The antibody Fv covered a largely helical surface of its target, a bacterial DUF4911 domain-containing protein. Two helical stretches and their adjoining loops presented a patch of leucine, methionine and tyrosine side chains, together with a histidine and several acidic residues.

Target sequence: METLKILYRIPSQYIAYLKTTIESYDGMAVVTTVDPQAALVELKVSPGCETLIHELLDHLTIYENIPLTRIVRPGPNQP

Starting heavy and light variable domains: VH: EVQLQQSGTVLARPGASVKMSCEASGYTSTRNFIHWVKQRPGQGLEWIGAIHPESGVTSYIQKFKGKAKLTAVTSTTSVYMELSSLTNEDSAVYYCTLAEGLPLILYWGQGTLVTVSA VL: EIVLTQSPVTLSVTPGDSVSLSCRASRDIRIVLHWFQQTSHESPRLLIKYATTLVSGIPSRFSGSGSGTDFTLSINSVETEDFGMYFCQQNFGPHLTFGGGTKLEIK

Predicted starting complex, target first:
């Protein structure tokens, strides 16, 4: 099972917070800034953590009002 | 009814390690985080960290990295916390708690009293 | 780290009084603040979730208000079983934190 890669757009002011929040969970996912000018980040999600990452992102959007937009690219391996 | 049953009181010497347990019943799902909270006598509550038993994912506040280690048995609802290199500052009641999803603590265990004395 | 500051540290009242307990966050945490009660020698219990939502089974004399940085727990007509410690807790940041607590005691 390969690592799931998910691309998001997030306002640049929240990138450090998103990275810190996700990476505070050991072994769940890694956040990489793809294009800081375009406010794009990539999440490399560990196998078996897909549901957990979605629950965390839902909490951020619903209760913390952090605007996250999932971006679909040609060629990413997505479930 | 959800219940969290914690292991009994521990008397320990400085420098030792202690491992305590927490077992959930009533809801046997391993999808919920178990959080651990410290309370010194007459003091407030201090979050230590959390474990997601099904995935083994953990999170710790920086103060407790290296002090506390959370583990789970993947086929059960049992989780463990090990405290190492005990000092008098580690004397406290330690609660395990069950969350709804990631963020909301709903249920508390009865607490495990740890006393560290020279 | 998000710091929660509770005030007052101690509140002395007579049963039947109405009281308000304050929790102030060091930054905007939206509504991601919860209130717990801890009576003597027992585990804490959840009273209010997400600033204002009363948990099922908690008496209606308890209520919560506020958002952002300033939050209040109110108890209308304090009863003898209400004396004890009250803690606020946030889950907005990457790690959970608790306030230092307010002791509600009989005058």
């Amino acid at each position: 099972m390969e690592t799931l890669k998910i691309l998001y757009r997030i306002p640049s002011q929240y990138i450090a917070y998103l990275k810190t929040t996700i990476e505070s969970y050991d072994g769940m996912a890694v956040v990489t800034t793809v294009d800081p000018q375009a406010a794009l980040v990539e999440l490399k999600v560990s196998p078996g953590c897909e549901t957990l990452i979605h629950e965390l992102l839902d909490h951020l959007t619903i209760y913390e009002n952090i605007p996250l937009t999932r971006i679909v690219r040609p060629g990413p391996n997505q479930p | 009814e959800v219940q969290l049953q914690q292991s009994g009181t521990v008397l320990a010497r400085p420098g030792a390690s202690v491992k305590m347990s927490c077992e959930a019943s009533g809801y046997t799902s391993t999808r919920n985080f178990i959080h651990w909270v410290k309370q010194r006598p007459g003091q407030g509550l201090e979050w230590i960290g959390a474990i997601h038993p099904e995935s083994g994912v953990t999170s710790y506040i920086q103060k407790f990295k290296g002090k506390a280690k959370l583990t789970a048995v993947t086929s059960t609802t049992s989780v463990y916390m090990e405290l190492s290199s005990l000092t008098n500052e580690d004397s406290a009641v330690y609660y395990c708690t069950l969350a709804e999803g990631l963020p909301l603590i709903l249920y508390w265990g009865q607490g495990t009293l740890v006393t560290v004395s020279a | 780290e998000i710091v929660l500051t509770q005030s007052p540290v101690t509140l002395s009242v007579t049963p039947g009084d109405s009281v308000s307990l304050s929790c102030r966050a060091s930054r905007d945490i939206r509504i991601v603040l919860h209130w717990f009660q801890q009576t003597s020698h027992e585990s804490p219990r959840l009273l209010i979730k997400y600033a204002t939502t009363l948990v099922s089974g908690i008496p209606s004399r308890f209520s919560g208000s506020g958002s952002g940085t300033d939050f209040t727990l109110s108890i209308n007509s304090v009863e003898t079983e209400d004396f004890g410690m009250y803690f606020c807790q946030q889950n907005f940041g990457p790690h959970l934190t608790f306030g230092g607590g307010t002791k509600l005691e009989i005058k």

Residues were numbered sequentially along each chain, without an antibody numbering scheme. At the outset, the heavy chain lay mainly over target Tyr25, Met28, Leu52 and Leu56, while the light chain met target Tyr17, Thr21, Tyr63 and Glu64. Both reached target His59. Each round altered the best design so far, called the reference, and was judged against it. All structures and changes in binding were computed, and none was measured.

## Round 1: heavy p.Thr58Gly

Heavy p.Thr58Gly, in CDR-H2, was predicted to be affinity-reducing. Thr58 had formed a backbone-to-backbone hydrogen bond with Asp26 in a target loop, and the variant could not be placed reliably on the target. Glycine can make the same bond, so the loss may have reflected greater backbone freedom once the β-branched side chain was gone.

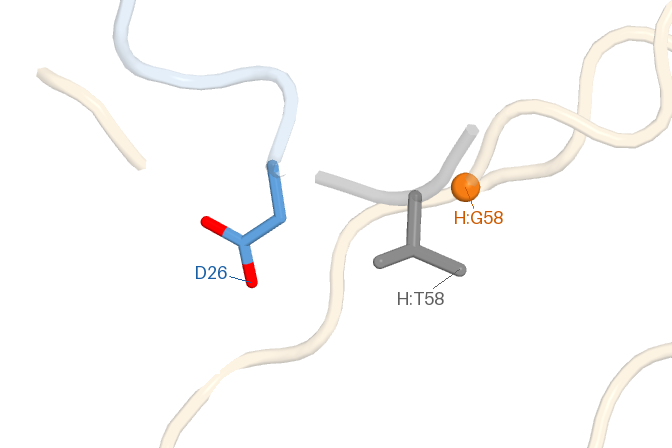
Heavy p.Thr58Gly beside target Asp26, with the old side chain in gray, the new residue in orange and the target in blue. In every panel, a dashed line is a polar contact in that particular model; the text goes by what most predictions agree on, which may be fewer bonds.

## Round 2: light p.Phe92Asn

The light p.Phe92Asn variant was expected to bind about as tightly as the reference. In CDR-L3, Phe92 had packed against target Glu64 and hydrogen-bonded through its backbone to target Tyr17. Asparagine kept only the packing, but the backbone of light Gly93 gained bonds to both residues. The aromatic ring thus seemed dispensable, although the mutation was not retained.

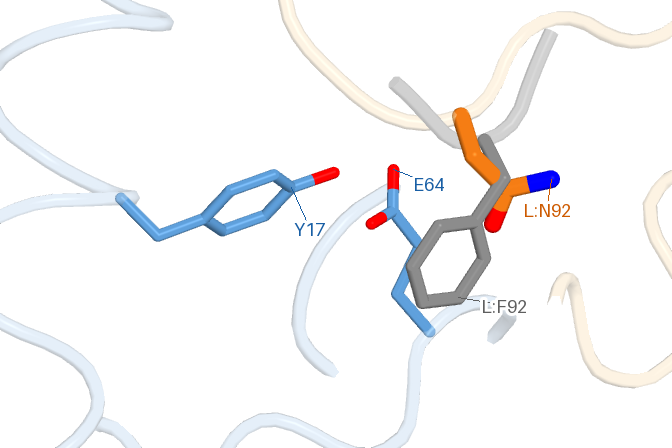
Light p.Phe92Asn with target Tyr17 and Glu64.

## Round 3: light p.Asn91Val

With light p.Asn91Val, also in CDR-L3, modelled target engagement was comparable to that of the reference. A backbone hydrogen bond to target His59 gave way to glancing contacts with His59 and Glu64. Light Phe92 exchanged its bond to target Tyr17 for packing, and heavy Arg31 came against target Glu55. These gains and losses may have cancelled, and the reference stood.

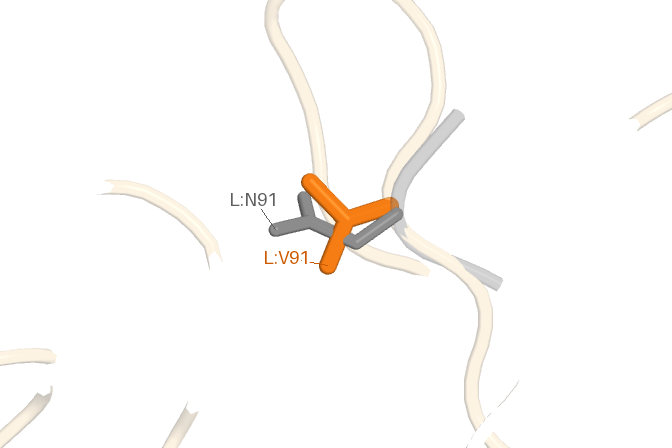
Light p.Asn91Val, with no target residue near enough to be drawn.

## Round 4: heavy p.Ser59Gly

The predicted affinity of the heavy p.Ser59Gly variant decreased. This CDR-H2 serine had hydrogen-bonded to the backbone of target Ser24 and rested against target Tyr25, where a helix ran into a loop. No dependable bound arrangement emerged with glycine, which plausibly cost both the bonding hydroxyl and some local rigidity.

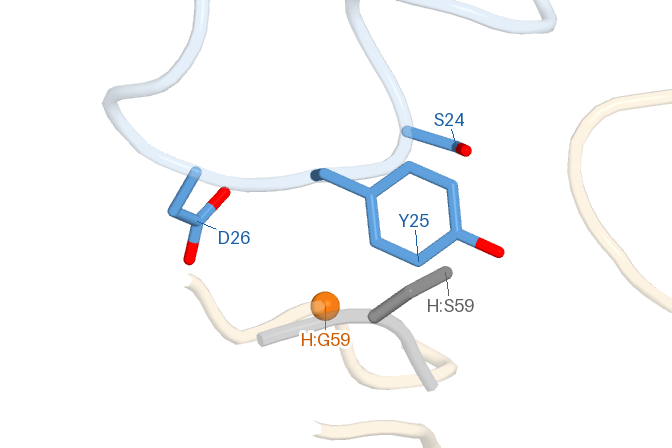
Heavy p.Ser59Gly with target Ser24, Tyr25 and Asp26.

## Round 5: light p.Tyr50Pro

The prediction classed light p.Tyr50Pro as affinity-reducing. Tyr50 of CDR-L2 had lain against target Tyr63, whereas the position of the proline variant was uncertain. Proline offers no flat aromatic face to a tyrosine and also restricts the backbone, and either property could have been responsible.

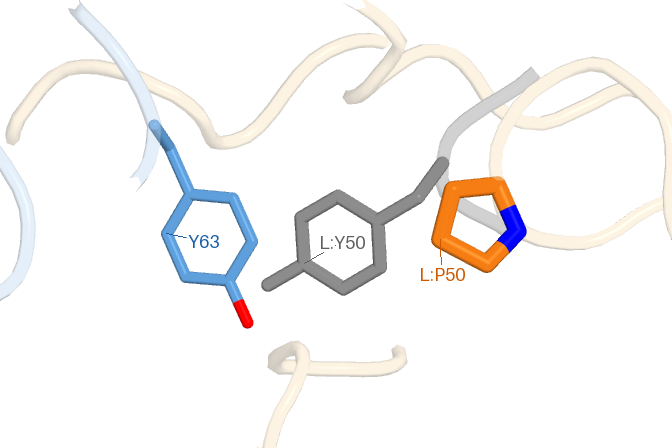
Light p.Tyr50Pro beside target Tyr63.

## Round 6: heavy p.Ser55Phe

Weaker binding than that of the reference was expected for heavy p.Ser55Phe. The CDR-H2 serine had only grazed target Cys49 and Leu52. Although such hydrophobic neighbours might suit phenylalanine, the variant gave no well-defined complex. There may have been too little room for a ring at this edge of the interface.

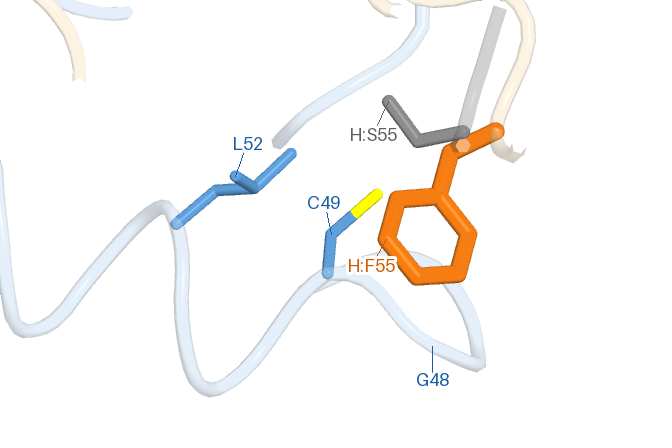
Heavy p.Ser55Phe with target Gly48, Cys49 and Leu52.

## Round 7: light p.Arg30Lys

Light p.Arg30Lys improved modelled target engagement relative to the reference. Arginine at this CDR-L1 position had packed against target Glu64, and lysine kept that contact while also reaching target Asn65. The mutation preserved a positive charge beside the glutamate, and its slimmer tip perhaps fitted the end of the helix better. This variant replaced the starting design as the reference.

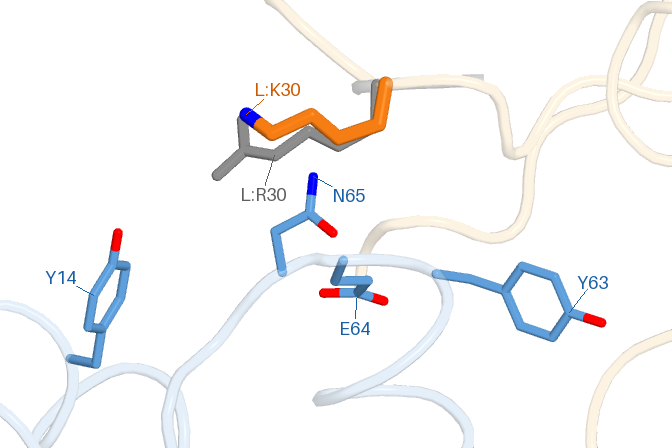
Light p.Arg30Lys with target Tyr14, Tyr63, Glu64 and Asn65.

## Round 8: light p.Gly93Arg

Computed affinity for the target fell with light p.Gly93Arg. The CDR-L3 glycine had made only marginal contact with target Tyr17 and Glu64, and the arginine variant could not be positioned with confidence. Any attraction to the glutamate was apparently outweighed, possibly by crowding or by the loss of a backbone shape that glycine adopts easily.

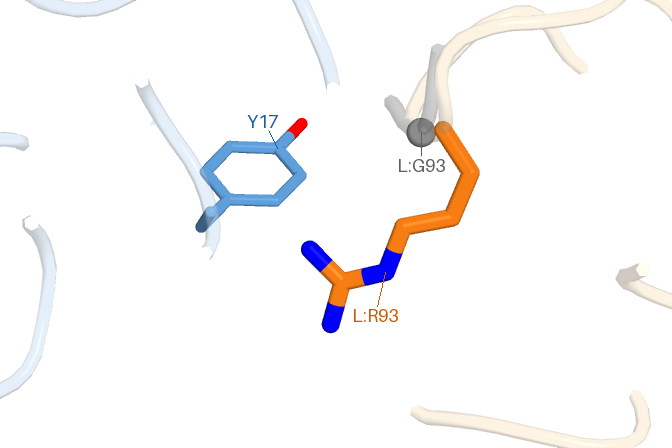
Light p.Gly93Arg beside target Tyr17.

## Round 9: light p.His95Arg

Light p.His95Arg was predicted to be strongly affinity-reducing. His95, in CDR-L3, had merely brushed target Ser24, and the variant yielded no trustworthy binding geometry. So faint a contact did not explain so large an effect, though the histidine may have helped to support the loop.

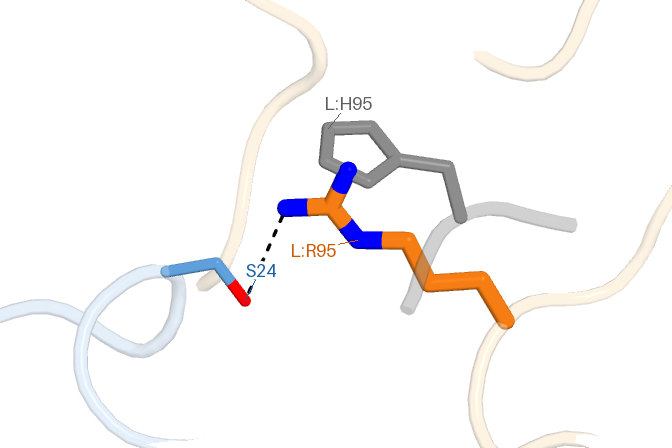
Light p.His95Arg beside target Ser24.

## Round 10: heavy p.Ser59Pro

The heavy p.Ser59Pro variant was expected to bind far more weakly than the reference. Serine's hydrogen bond to target Ser24 and its packing against target Tyr25 were replaced by an unresolved arrangement. Like glycine, proline lacks the hydroxyl, and its ring may also have distorted the stretch of CDR-H2 backbone that paired with target Asp26.

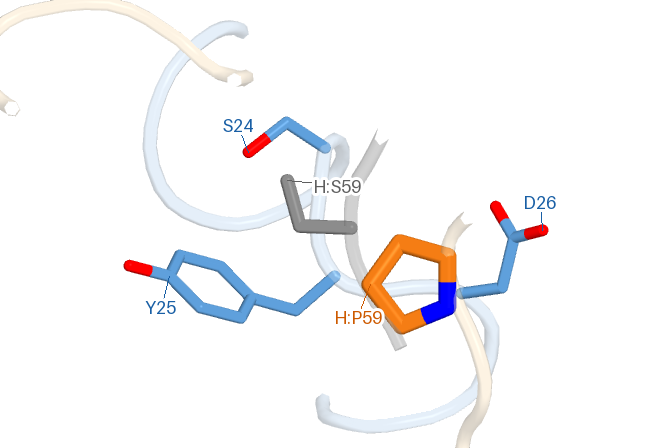
Heavy p.Ser59Pro with target Ser24, Tyr25 and Asp26.

## Round 11: heavy p.Arg31Ser

The modelled effect of heavy p.Arg31Ser was improved target engagement. In the reference, this CDR-H1 arginine had held no persistent contact with the target, whereas serine formed a hydrogen bond to target Glu55. A short polar group probably met the glutamate more readily than a long, mobile side chain, despite the latter's complementary charge. The mutation was carried forward alongside light p.Arg30Lys.

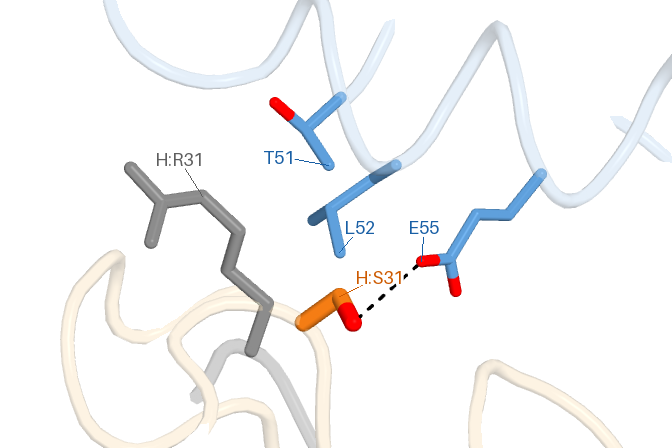
Heavy p.Arg31Ser with target Thr51, Leu52 and Glu55.

## Round 12: heavy p.Leu102Ile

Predicted affinity was essentially maintained in the heavy p.Leu102Ile variant. At this CDR-H3 position, leucine and isoleucine both packed against target Tyr25, Leu52 and Leu56. The hydrophobic patch seemed to accept either branching pattern in a side chain of this size, and leucine was kept.

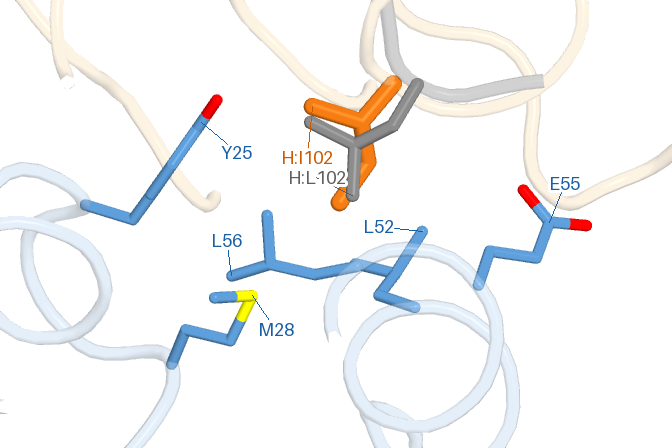
Heavy p.Leu102Ile with target Tyr25, Met28, Leu52, Glu55 and Leu56.

## Round 13: light p.Val32Ala

Light p.Val32Ala was computed to be affinity-reducing. Val32 of CDR-L1 had rested against target His59 and Tyr63, one helical turn apart, but alanine made no lasting contact. A lone methyl group was probably too short to reach them, and new packing between light Pro94 and target Tyr25 evidently did not compensate.

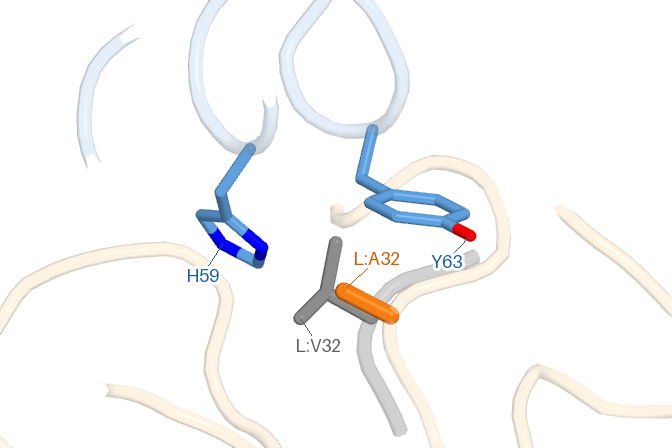
Light p.Val32Ala with target His59 and Tyr63.

## Round 14: light p.Gly93Asn

Compared with the reference, the light p.Gly93Asn variant was expected to bind much more weakly. Asparagine skimmed target Tyr17 and Glu64 just as glycine had, so the contacts offered no explanation. Taken with the arginine result, this suggested that CDR-L3 depended on glycine's small size or backbone freedom here.

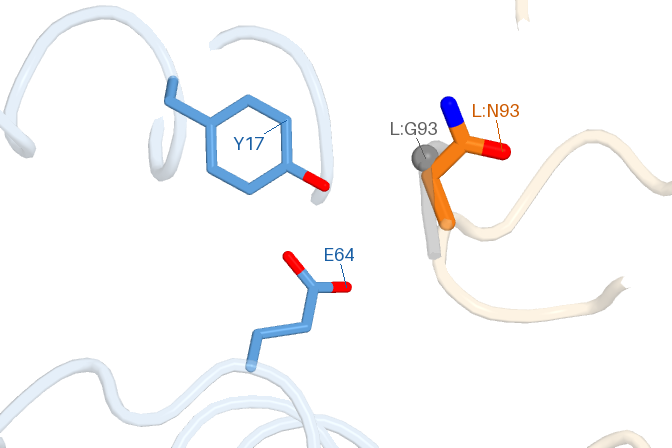
Light p.Gly93Asn with target Tyr17 and Glu64.

## Round 15: light p.Tyr50Lys

Light p.Tyr50Lys sharply reduced modelled target engagement. Tyrosine had packed against target Tyr63, while the lysine variant settled into no convincing complex. Because a flexible, charged residue and a rigid proline had both fared poorly, loss of the aromatic ring was the simplest shared explanation.

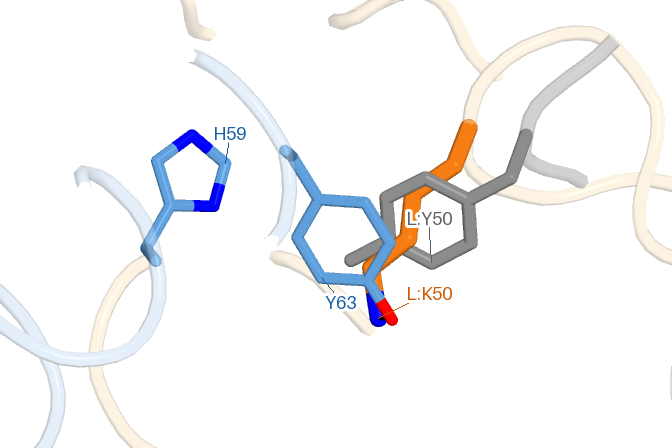
Light p.Tyr50Lys with target His59 and Tyr63.

## Round 16: heavy p.Pro103Leu + light p.Tyr50His + light p.Phe92Leu

With heavy p.Pro103Leu + light p.Tyr50His + light p.Phe92Leu, predicted affinity increased. Each new residue kept its predecessor's packing partner: heavy Leu103 in CDR-H3 met target His59, light His50 met target Tyr63, and light Leu92 met target Glu64. The backbone bond from light position 92 to target Tyr17 was lost, but light Gly93 gained one to target Glu64, and light Pro94 added packing against target Ser24 and Tyr25.

Histidine preserved an aromatic ring, and CDR-L3 may have seated more closely. No mutation was tested alone, so none could be credited individually. All three entered the reference.

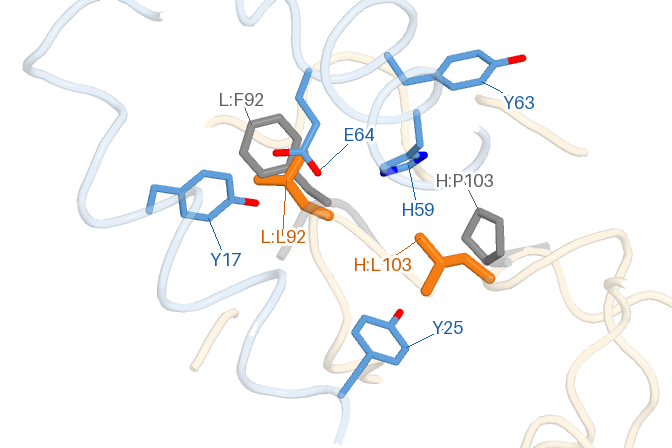
Light p.Phe92Leu + heavy p.Pro103Leu with target Tyr17, Tyr25, His59, Tyr63 and Glu64.

## Round 17: heavy p.Leu102Ile

On the updated reference, heavy p.Leu102Ile was predicted to be roughly affinity-neutral. Leucine had by then come to touch target Glu55 as well as Tyr25, Leu52 and Leu56, and isoleucine retained all but the glutamate. The hydrophobic contacts therefore appeared to matter most, and the mutation was not adopted.

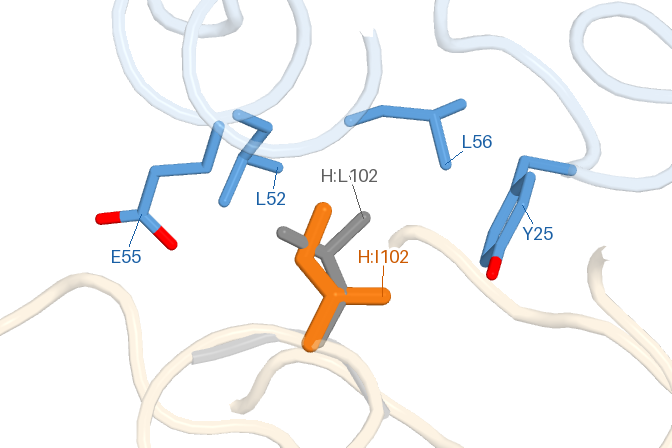
Heavy p.Leu102Ile with target Tyr25, Leu52, Glu55 and Leu56.

## The resulting design and the target's preferences

The best design overall came from round 16 and carried heavy p.Arg31Ser + p.Pro103Leu and light p.Arg30Lys + p.Tyr50His + p.Phe92Leu. It was predicted to bind far better than the starting design, although its interface was modelled with only moderate confidence.

Final sequences: VH: EVQLQQSGTVLARPGASVKMSCEASGYTSTSNFIHWVKQRPGQGLEWIGAIHPESGVTSYIQKFKGKAKLTAVTSTTSVYMELSSLTNEDSAVYYCTLAEGLLLILYWGQGTLVTVSA VL: EIVLTQSPVTLSVTPGDSVSLSCRASRDIKIVLHWFQQTSHESPRLLIKHATTLVSGIPSRFSGSGSGTDFTLSINSVETEDFGMYFCQQNLGPHLTFGGGTKLEIK

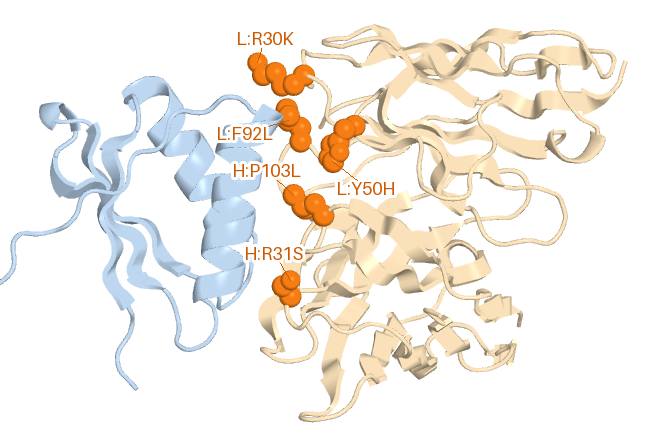
The whole final complex, with the target in pale blue, the binder in pale orange and side chains that differ from the start as orange spheres.

On the heavy chain, the predictions favored hydrophobic cover for target Tyr25, Met28, Leu52 and Leu56. Leucine or isoleucine served at position 102, accompanied by Phe33, His52 and Val57, which were never varied. Around this patch they favored short polar residues: heavy Ser31 bonded to target Glu55, heavy Thr58 paired with the backbone of target Asp26, and heavy Ser59 bonded to that of target Ser24.

On the light chain, they favored Lys30 beside target Glu64 and Asn65, the bulk of Val32 against target His59 and Tyr63, and an aromatic ring at position 50 facing that same tyrosine. Light Gly93 was best left as glycine, next to Pro94, which covered target Thr21, Ser24 and Tyr25. Light positions 91 and 92 tolerated change, while the benefit of light His50, light Leu92 and heavy Leu103 was seen only in combination.

The predictions disfavored glycine at heavy 58, glycine or proline at heavy 59, phenylalanine at heavy 55, alanine at light 32, and proline or lysine at light 50. They also penalized arginine or asparagine at light 93 and arginine at light 95, so sparse contact with this target was no sign that a position could take a larger side chain.